Student: How does a small protein grip a surface where exposed nonpolar patches sit among charged and polar side chains? That is the problem on this NADPH-dependent FMN reductase from Chitinophaga.

The target: MSILLLAGSNSQQSINQSLAATVAGMLPAMEHTLLSLRDFPLPMYSPDEEKEQGIPENVFRLKEILDSASGLVVAVPEHNGSVPAFFKNTLDWISRAARNYRILSNKPVLLLSASPGGGGTIAITHAEVILQRLGATITGKFTVSYFFQHAEIHQSAAVFKEPALQEQLAAAVAQFVDHLKMKTA

The starting binder, 69 residues long: MKRKYKGKIIKILKSEKSDDYFLTILATYIDENGKEKEQVFNFKAPEKNLEKSLKEFLEEGNIELIKEQ

Modelled complex:
């Protein structure tokens, strides 16, 4: 049983990557990997690009990591009322390498979103639709708007100032973990 | 990942709805390149079970609390 955690961000100083790191810190008893999509650059997907250059090696690397994971924690920022373009692009490429199945078929997913402003909810809604179409089971959702009013970043992880948000996140993580344990029982 | 961590508690929050406490532990480890790195752990337990649950959490995470700081 292994958990893959990542942000849908390509920024070096991503608050969503920090939120994913916070969740990783709640899982010391479980095998997990905190992944940075910055390590897997990809060209813009198009049918012509695939035909002429083939599927990039980074797609197969990501596919292998996704296939081996028992569940995913995805922290998605909100860009222009939706998920980031590069995040959608990564999913588009990965689906091209997944033969005879949906890449996230029967894969439990915990969705998170942190925003420095009022956003997050729309990105979560869009991500849920996208990932469910790829086969995911969304076990829970957590959103924090006005992030820096409620948390600070300490050594690359979000540390919440009040217990209500910490409690909400912990409950979502517990529900996700319970789902993973039911699938392996 | 069987990393060995040394950590200390940097934040304690008390739930407003229950007897639960949330502890944040700042920990250090040596990565695969020999560099010292830091990681944050988050732990929750009710007051009545706090010591036992914390001990289990630290053992499961391979975390040694630093007694001086």
């Amino acid at each position: 049983m292994s958990i893959l955690l990542l942000a849908g961000s390509n920024s070096q100083q991503s608050i969503n990557q920090s939120l994913a790191a916070t969740v990783a810190g709640m899982l010391p008893a479980m095998e997990h990997t905190l992944l940075s999509l910055r390590d897997f650059p990809l060209p813009m997907y198009s049918p012509d690009e695939e035909k002429e250059q083939g599927i990039p090696e980074n797609v197969f690397r990501l596919k292998e990591i996704l296939d081996s994971a028992s569940g995913l924690v995805v922290a998605v920022p909100e860009h222009n009322g939706s998920v980031p373009a590069f995040f959608k692009n990564t999913l588009d490429w990965i689906s091209r390498a997944a033969r005879n199945y949906r890449i996230l078929s029967n894969k439990p997913v915990l969705l998170l979103s942190a925003s420095p402003g009022g956003g997050g909810t729309i990105a979560i809604t869009h991500a849920e639709v996208i990932l469910q179409r790829l086969g995911a089971t969304i076990t829970g959702k957590f959103t924090v708007s006005y992030f820096f009013q409620h948390a600070e970043i300490h050594q690359s992880a979000a540390v919440f100032k009040e217990p209500a948000l910490q409690e909400q996140l912990a409950a979502a993580v517990a529900q996700f973990v319970d789902h993973l344990k039911m699938k392996t029982a | 990942m069987k990393r060995k961590y040394k950590g200390k508690i940097i934040k304690i929050l008390k739930s407003e709805k229950s007897d639960d406490y949330f502890l944040t532990i700042l920990a250090t480890y040596i990565d695969e390149n020999g560099k010292e790195k830091e990681q944050v752990f988050n732990f929750k337990a009710p007051e009545k079970n706090l010591e036992k649950s914390l001990k289990e959490f630290l053992e499961e995470g391979n975390i040694e609390l630093i007694k001086e700081q």

Tutor: It has to cover the nonpolar patches without stranding polar groups away from water. Every structure and every effect on binding here comes from a computational model, not from measurement. Each variant is compared with the reference, the best design so far, and all edits are to the binder.

Student: With L13->V, does the binder become less sticky?

Tutor: Yes, less sticky in the prediction. L13, on the first strand, lies against target K161, E162 and P163. With valine, the model cannot place the binder reliably, perhaps because the shorter side chain falls short of that loop.

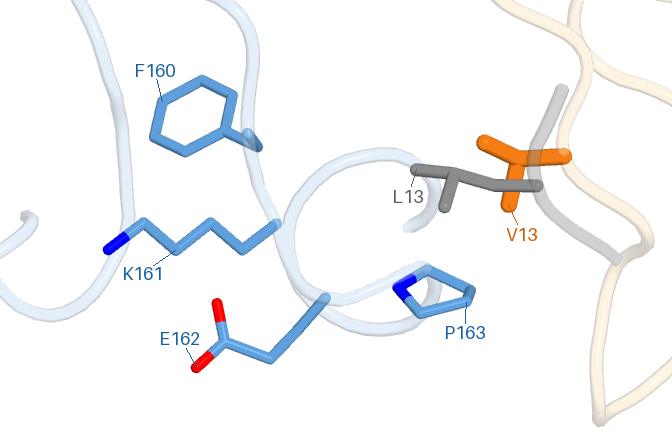
L13->V near target K161, E162 and P163, with the old side chain gray, the new one orange and target residues blue. The close-ups each come from a single predicted structure, whose polar contacts are dashed; some don't hold up in repeat predictions, and the text doesn't count them.

Student: K14->I with F57->I: good idea or bad?

Tutor: Bad; predicted binding drops, and the docking becomes uncertain. K14 only grazes target P163, while F57, on the binder's helix, rests against target P28. Losing a ring against proline could matter, but the two edits are not separated.

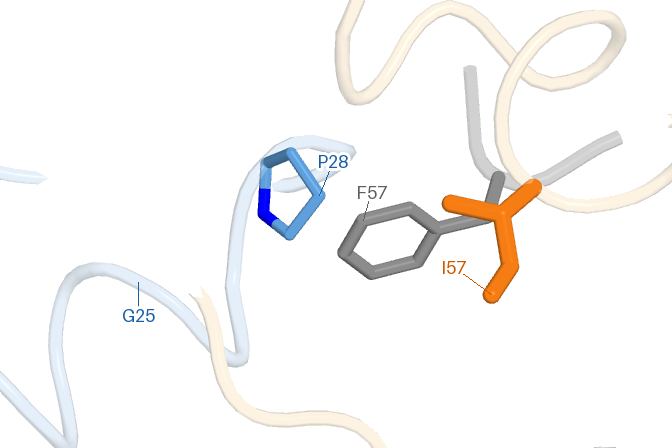
F57->I overlaid on the reference pose, near target G25 and P28.

Student: What is the effect of N42->V?

Tutor: Positive, as modelled, so it becomes the reference. On the third strand, valine gives up asparagine's hydrogen bond to the backbone of target T22, but keeps the backbone-to-backbone bond with target G25 and the contact with target M26. Other contacts shift, with binder F22 now reaching target A170. Valine favors strands and is nonpolar like methionine, which may outweigh the lost bond.

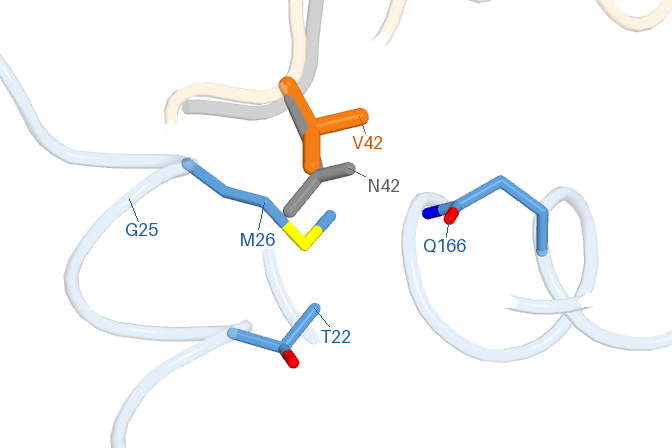
N42->V among target T22, G25, M26 and Q166.

Student: Suppose we introduce F22->G. What happens to binding?

Tutor: Predicted binding decreases sharply, and no dependable complex emerges. F22, on the second strand, covers target Q166, E167 and A170 along a helix. Glycine leaves nothing to cover them and may also loosen the strand.

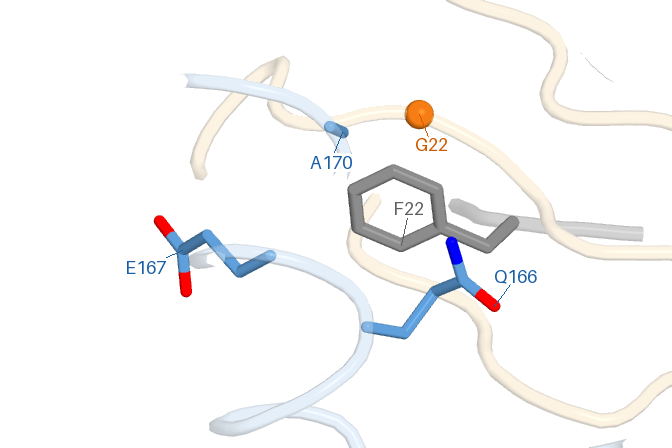
F22->G overlaid on the reference pose, facing target Q166, E167 and A170.

Student: Briefly, F22->I and binding?

Tutor: It severely impairs predicted binding, again leaving the placement uncertain. Isoleucine is nonpolar and suits strands, so those qualities seem insufficient. That target helix probably calls for a broad, flat ring.

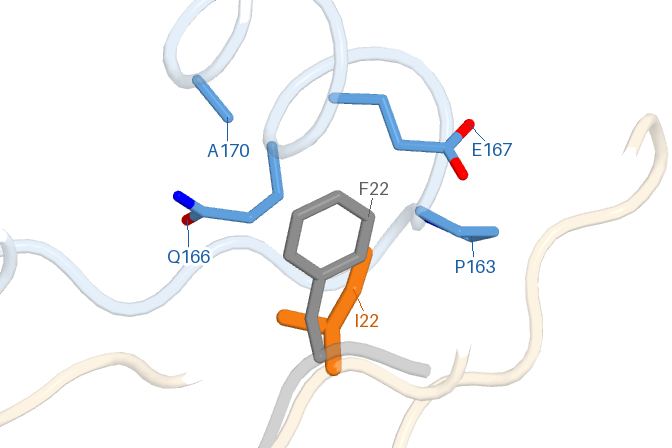
F22->I near target P163, Q166, E167 and A170.

Student: Is K11->Y stronger or weaker than the reference?

Tutor: Much weaker, the model says. Tyrosine keeps this first-strand position's contact with target V159 and adds target K161, while binder L13 slips off target E162 and Q166. The contacts don't readily explain so large a drop, though removing a positive charge near target glutamates may contribute.

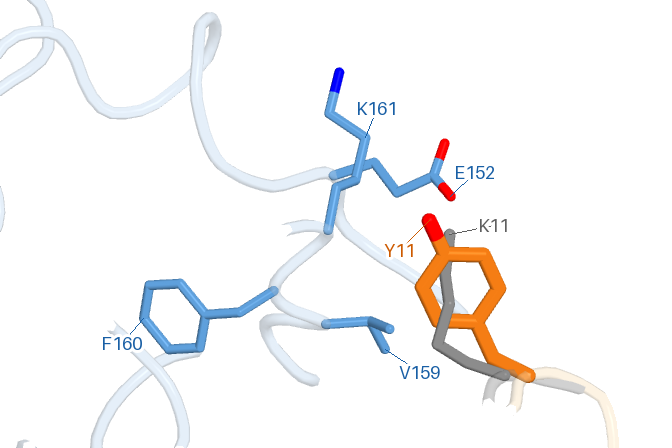
K11->Y near target E152, V159, F160 and K161.

Student: Do F43->A and Q69->E together make it less sticky?

Tutor: No, it is predicted to become far stickier, and both edits enter the reference. Neither position, on the third strand or at the chain's end, holds a lasting target contact before or after. Elsewhere, binder F41, V42 and E60 gain contact with target G25, Q166 and A29 respectively, while binder L13 loses target Q166. The binder may settle differently, but neither edit can be credited alone.

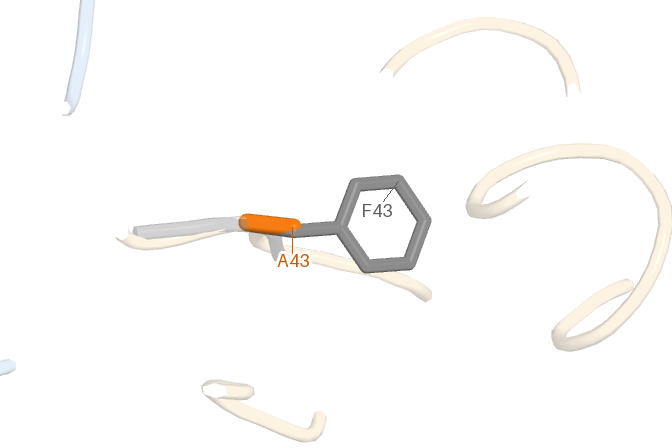
F43->A, with no target residue close enough to be drawn.

Student: Are L13->N, T24->K and F57->Y a good idea?

Tutor: A bad one; computed affinity plunges and the binder finds no clear seat. In the reference, L13 touches target E162 and P163, T24 touches target V159, and F57 touches target P28. Each edit adds polarity at a largely nonpolar contact, a plausible cost that cannot be divided among them.

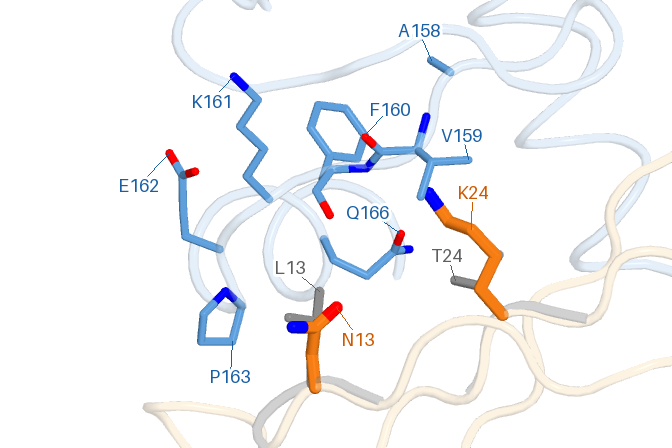
L13->N and T24->K overlaid on the reference pose, near target V159, E162 and P163.

Student: What does K14->Q do?

Tutor: Nothing much, by prediction, so the reference stays. Lysine and glutamine both just brush target P163, suggesting that this charge matters little.

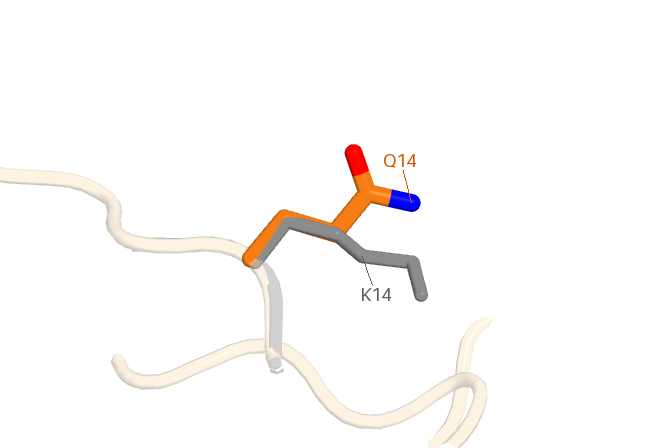
K14->Q, with no target residue near enough to show.

Student: What happens if we bring in L26->F?

Tutor: Predicted binding stays put, and the edit is not kept. Either side chain leans from the second strand onto target Q155, so the ring appears to fit without adding anything.

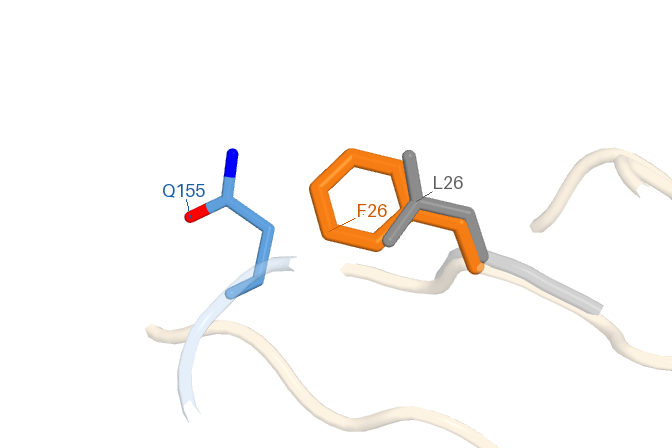
L26->F beside target Q155.

Student: Briefly, F22->Y with F41->L?

Tutor: No real effect on modelled binding, so neither is adopted. Tyrosine covers target Q166, E167 and A170 as phenylalanine does, consistent with a need for a ring. On the third strand, L41 keeps target G25 but loses target P28. Binder V40 gains target H154, while a few contacts go, including binder E38's hydrogen bond to target Q155.

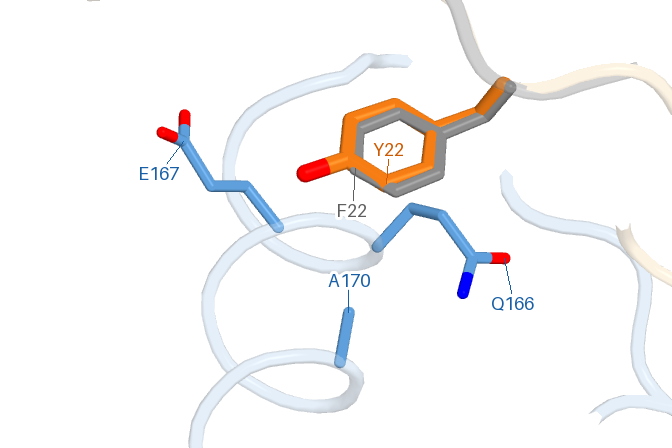
F22->Y facing target Q166, E167 and A170.

Student: Is F41->L alone stronger or weaker?

Tutor: Neither; it is computed to be on par with the reference, which stands. Leucine again loses target P28, but binder Y5 and I63 now meet that proline, perhaps compensating. The similar result with and without F22->Y suggests that the tyrosine is roughly neutral too.

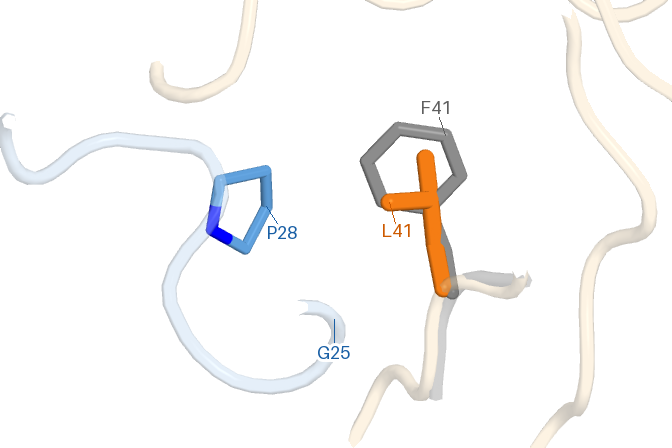
F41->L near target G25 and P28.

Student: Does S15->T make it less sticky?

Tutor: No, about equally sticky in the model, and serine stays. This loop serine hydrogen-bonds to target E167, whereas threonine merely touches it, and binder E16 leaves target P163. An exposed hydrogen bond competes with water, so it may be worth little.

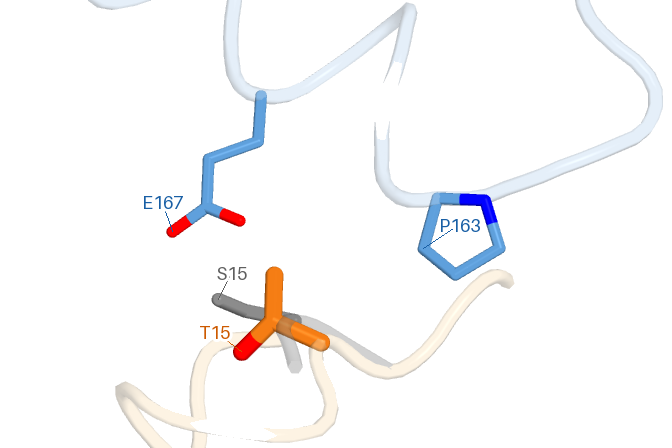
S15->T near target P163 and E167.

Student: F22->R: good idea or bad?

Tutor: Bad; expected binding falls steeply, with no trustworthy docking. Arginine could in principle pair with target E167, but a flexible, charged side chain apparently cannot replace the ring lying across target Q166, E167 and A170.

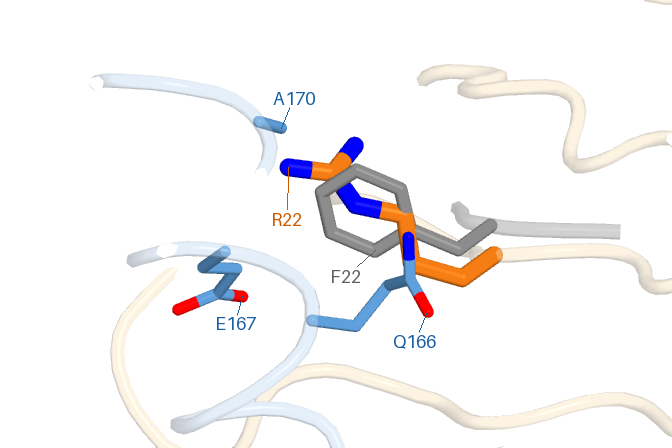
F22->R near target Q166, E167 and A170.

Student: A verdict on K11->P with E60->D?

Tutor: Negative, as predicted. Proline loses the contact with target V159, and binder E38 loses its hydrogen bond to target Q155. On the binder's helix, D60 keeps target A29 and adds target P28. Proline lacks the backbone NH used in strand pairing, which makes it a suspect, but neither edit is tried alone.

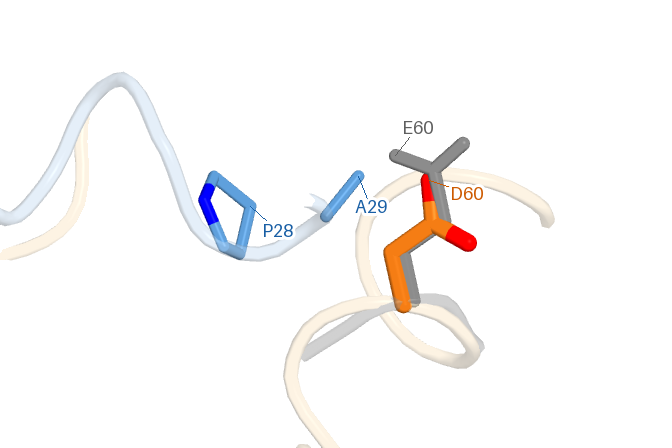
E60->D beside target P28 and A29.

Student: Suppose we introduce E16->P and K17->Q. What happens?

Tutor: Modelled binding decreases. In this binder loop, P16 keeps target P163 and adds target A164, but Q17 scarcely reaches target E167, which lysine lay against. Binder L13 also loses target E162, and binder V42 loses target Q166. A stiffer loop or the missing positive charge could be responsible.

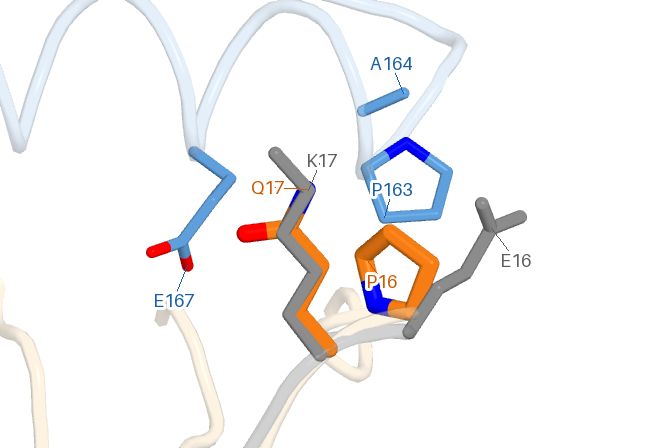
E16->P and K17->Q near target P163, A164 and E167.

Student: Briefly, F57->Q and binding?

Tutor: It greatly impairs predicted binding. The phenylalanine meets target P28, whereas glutamine makes no lasting target contact; binder E60 and V42 also lose target A29 and Q166. Aromatic rings stack well on proline, so this lone edit suggests that the pairing helps anchor the binder.

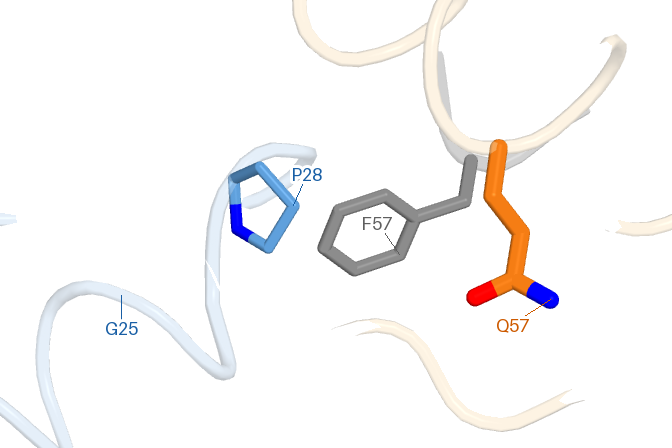
F57->Q near target G25 and P28.

Student: With L26->F, T28->S and F41->L together, is it stronger or weaker?

Tutor: Stronger in the prediction, and all three are kept. Binder position 26 moves from target Q155 to H154. Binder L41 keeps target G25 and gives up target P28, which binder Y5 picks up. Binder R3 gains a hydrogen bond to target H32, and binder K11 trades its contact with target V159 for a hydrogen bond to the backbone of target F160, though binder E38's bond to target Q155 goes. Binder position 28, on the second strand, has no lasting target contact either way. L26->F and F41->L are each neutral alone, so the gain may come from T28->S or from the combination.

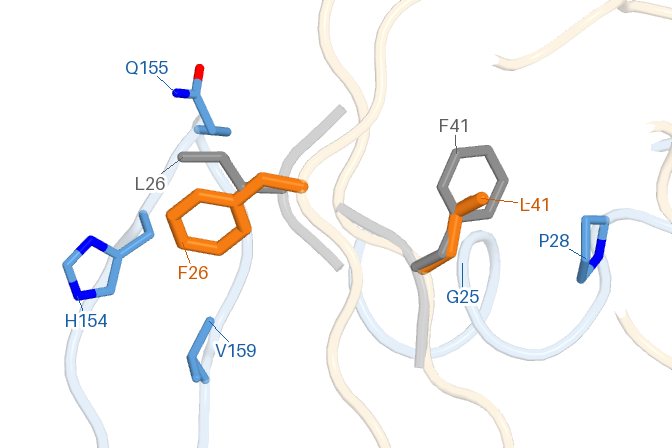
F41->L and L26->F near target G25, P28, H154, Q155 and V159.

Student: Which design is best overall?

Tutor: That one, carrying L26->F, T28->S, F41->L, N42->V, F43->A and Q69->E. It is predicted to bind far better than the start, and the model is confident in its interface.

The final binder: MKRKYKGKIIKILKSEKSDDYFLTIFASYIDENGKEKEQVLVAKAPEKNLEKSLKEFLEEGNIELIKEE

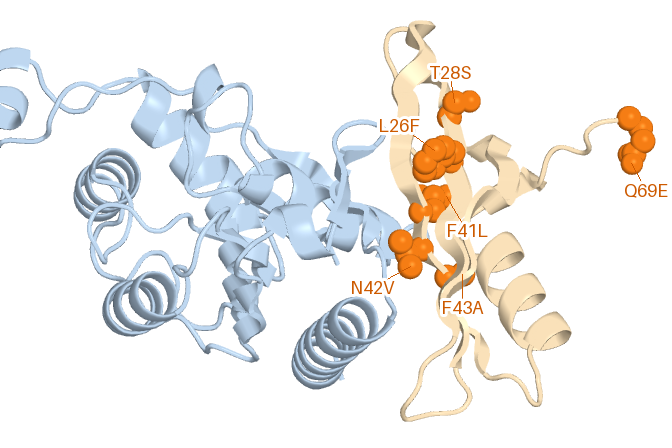
The whole final complex, with the target pale blue, the binder pale orange and side chains that differ from the start as orange spheres.

Student: So what does this target want from a binder?

Tutor: The predictions favor an aromatic ring at binder position 22, phenylalanine or tyrosine, across target Q166, E167 and A170. They favor phenylalanine at 57 against target P28, and leucine over valine at 13 against target E162 and P163. At 42 they prefer valine to asparagine beside target M26, with the backbone bonded to target G25, and at 11 they prefer lysine to tyrosine. Binder positions 14, 15, 26 and 41 tolerate the substitutions tried, and edits away from the interface can matter, as the pair at 43 and 69 shows. The predictions argue against glycine, isoleucine or arginine at 22 and glutamine at 57, and, less certainly because other edits accompany them, against proline at 11 or 16 and added polarity at 13 or 24.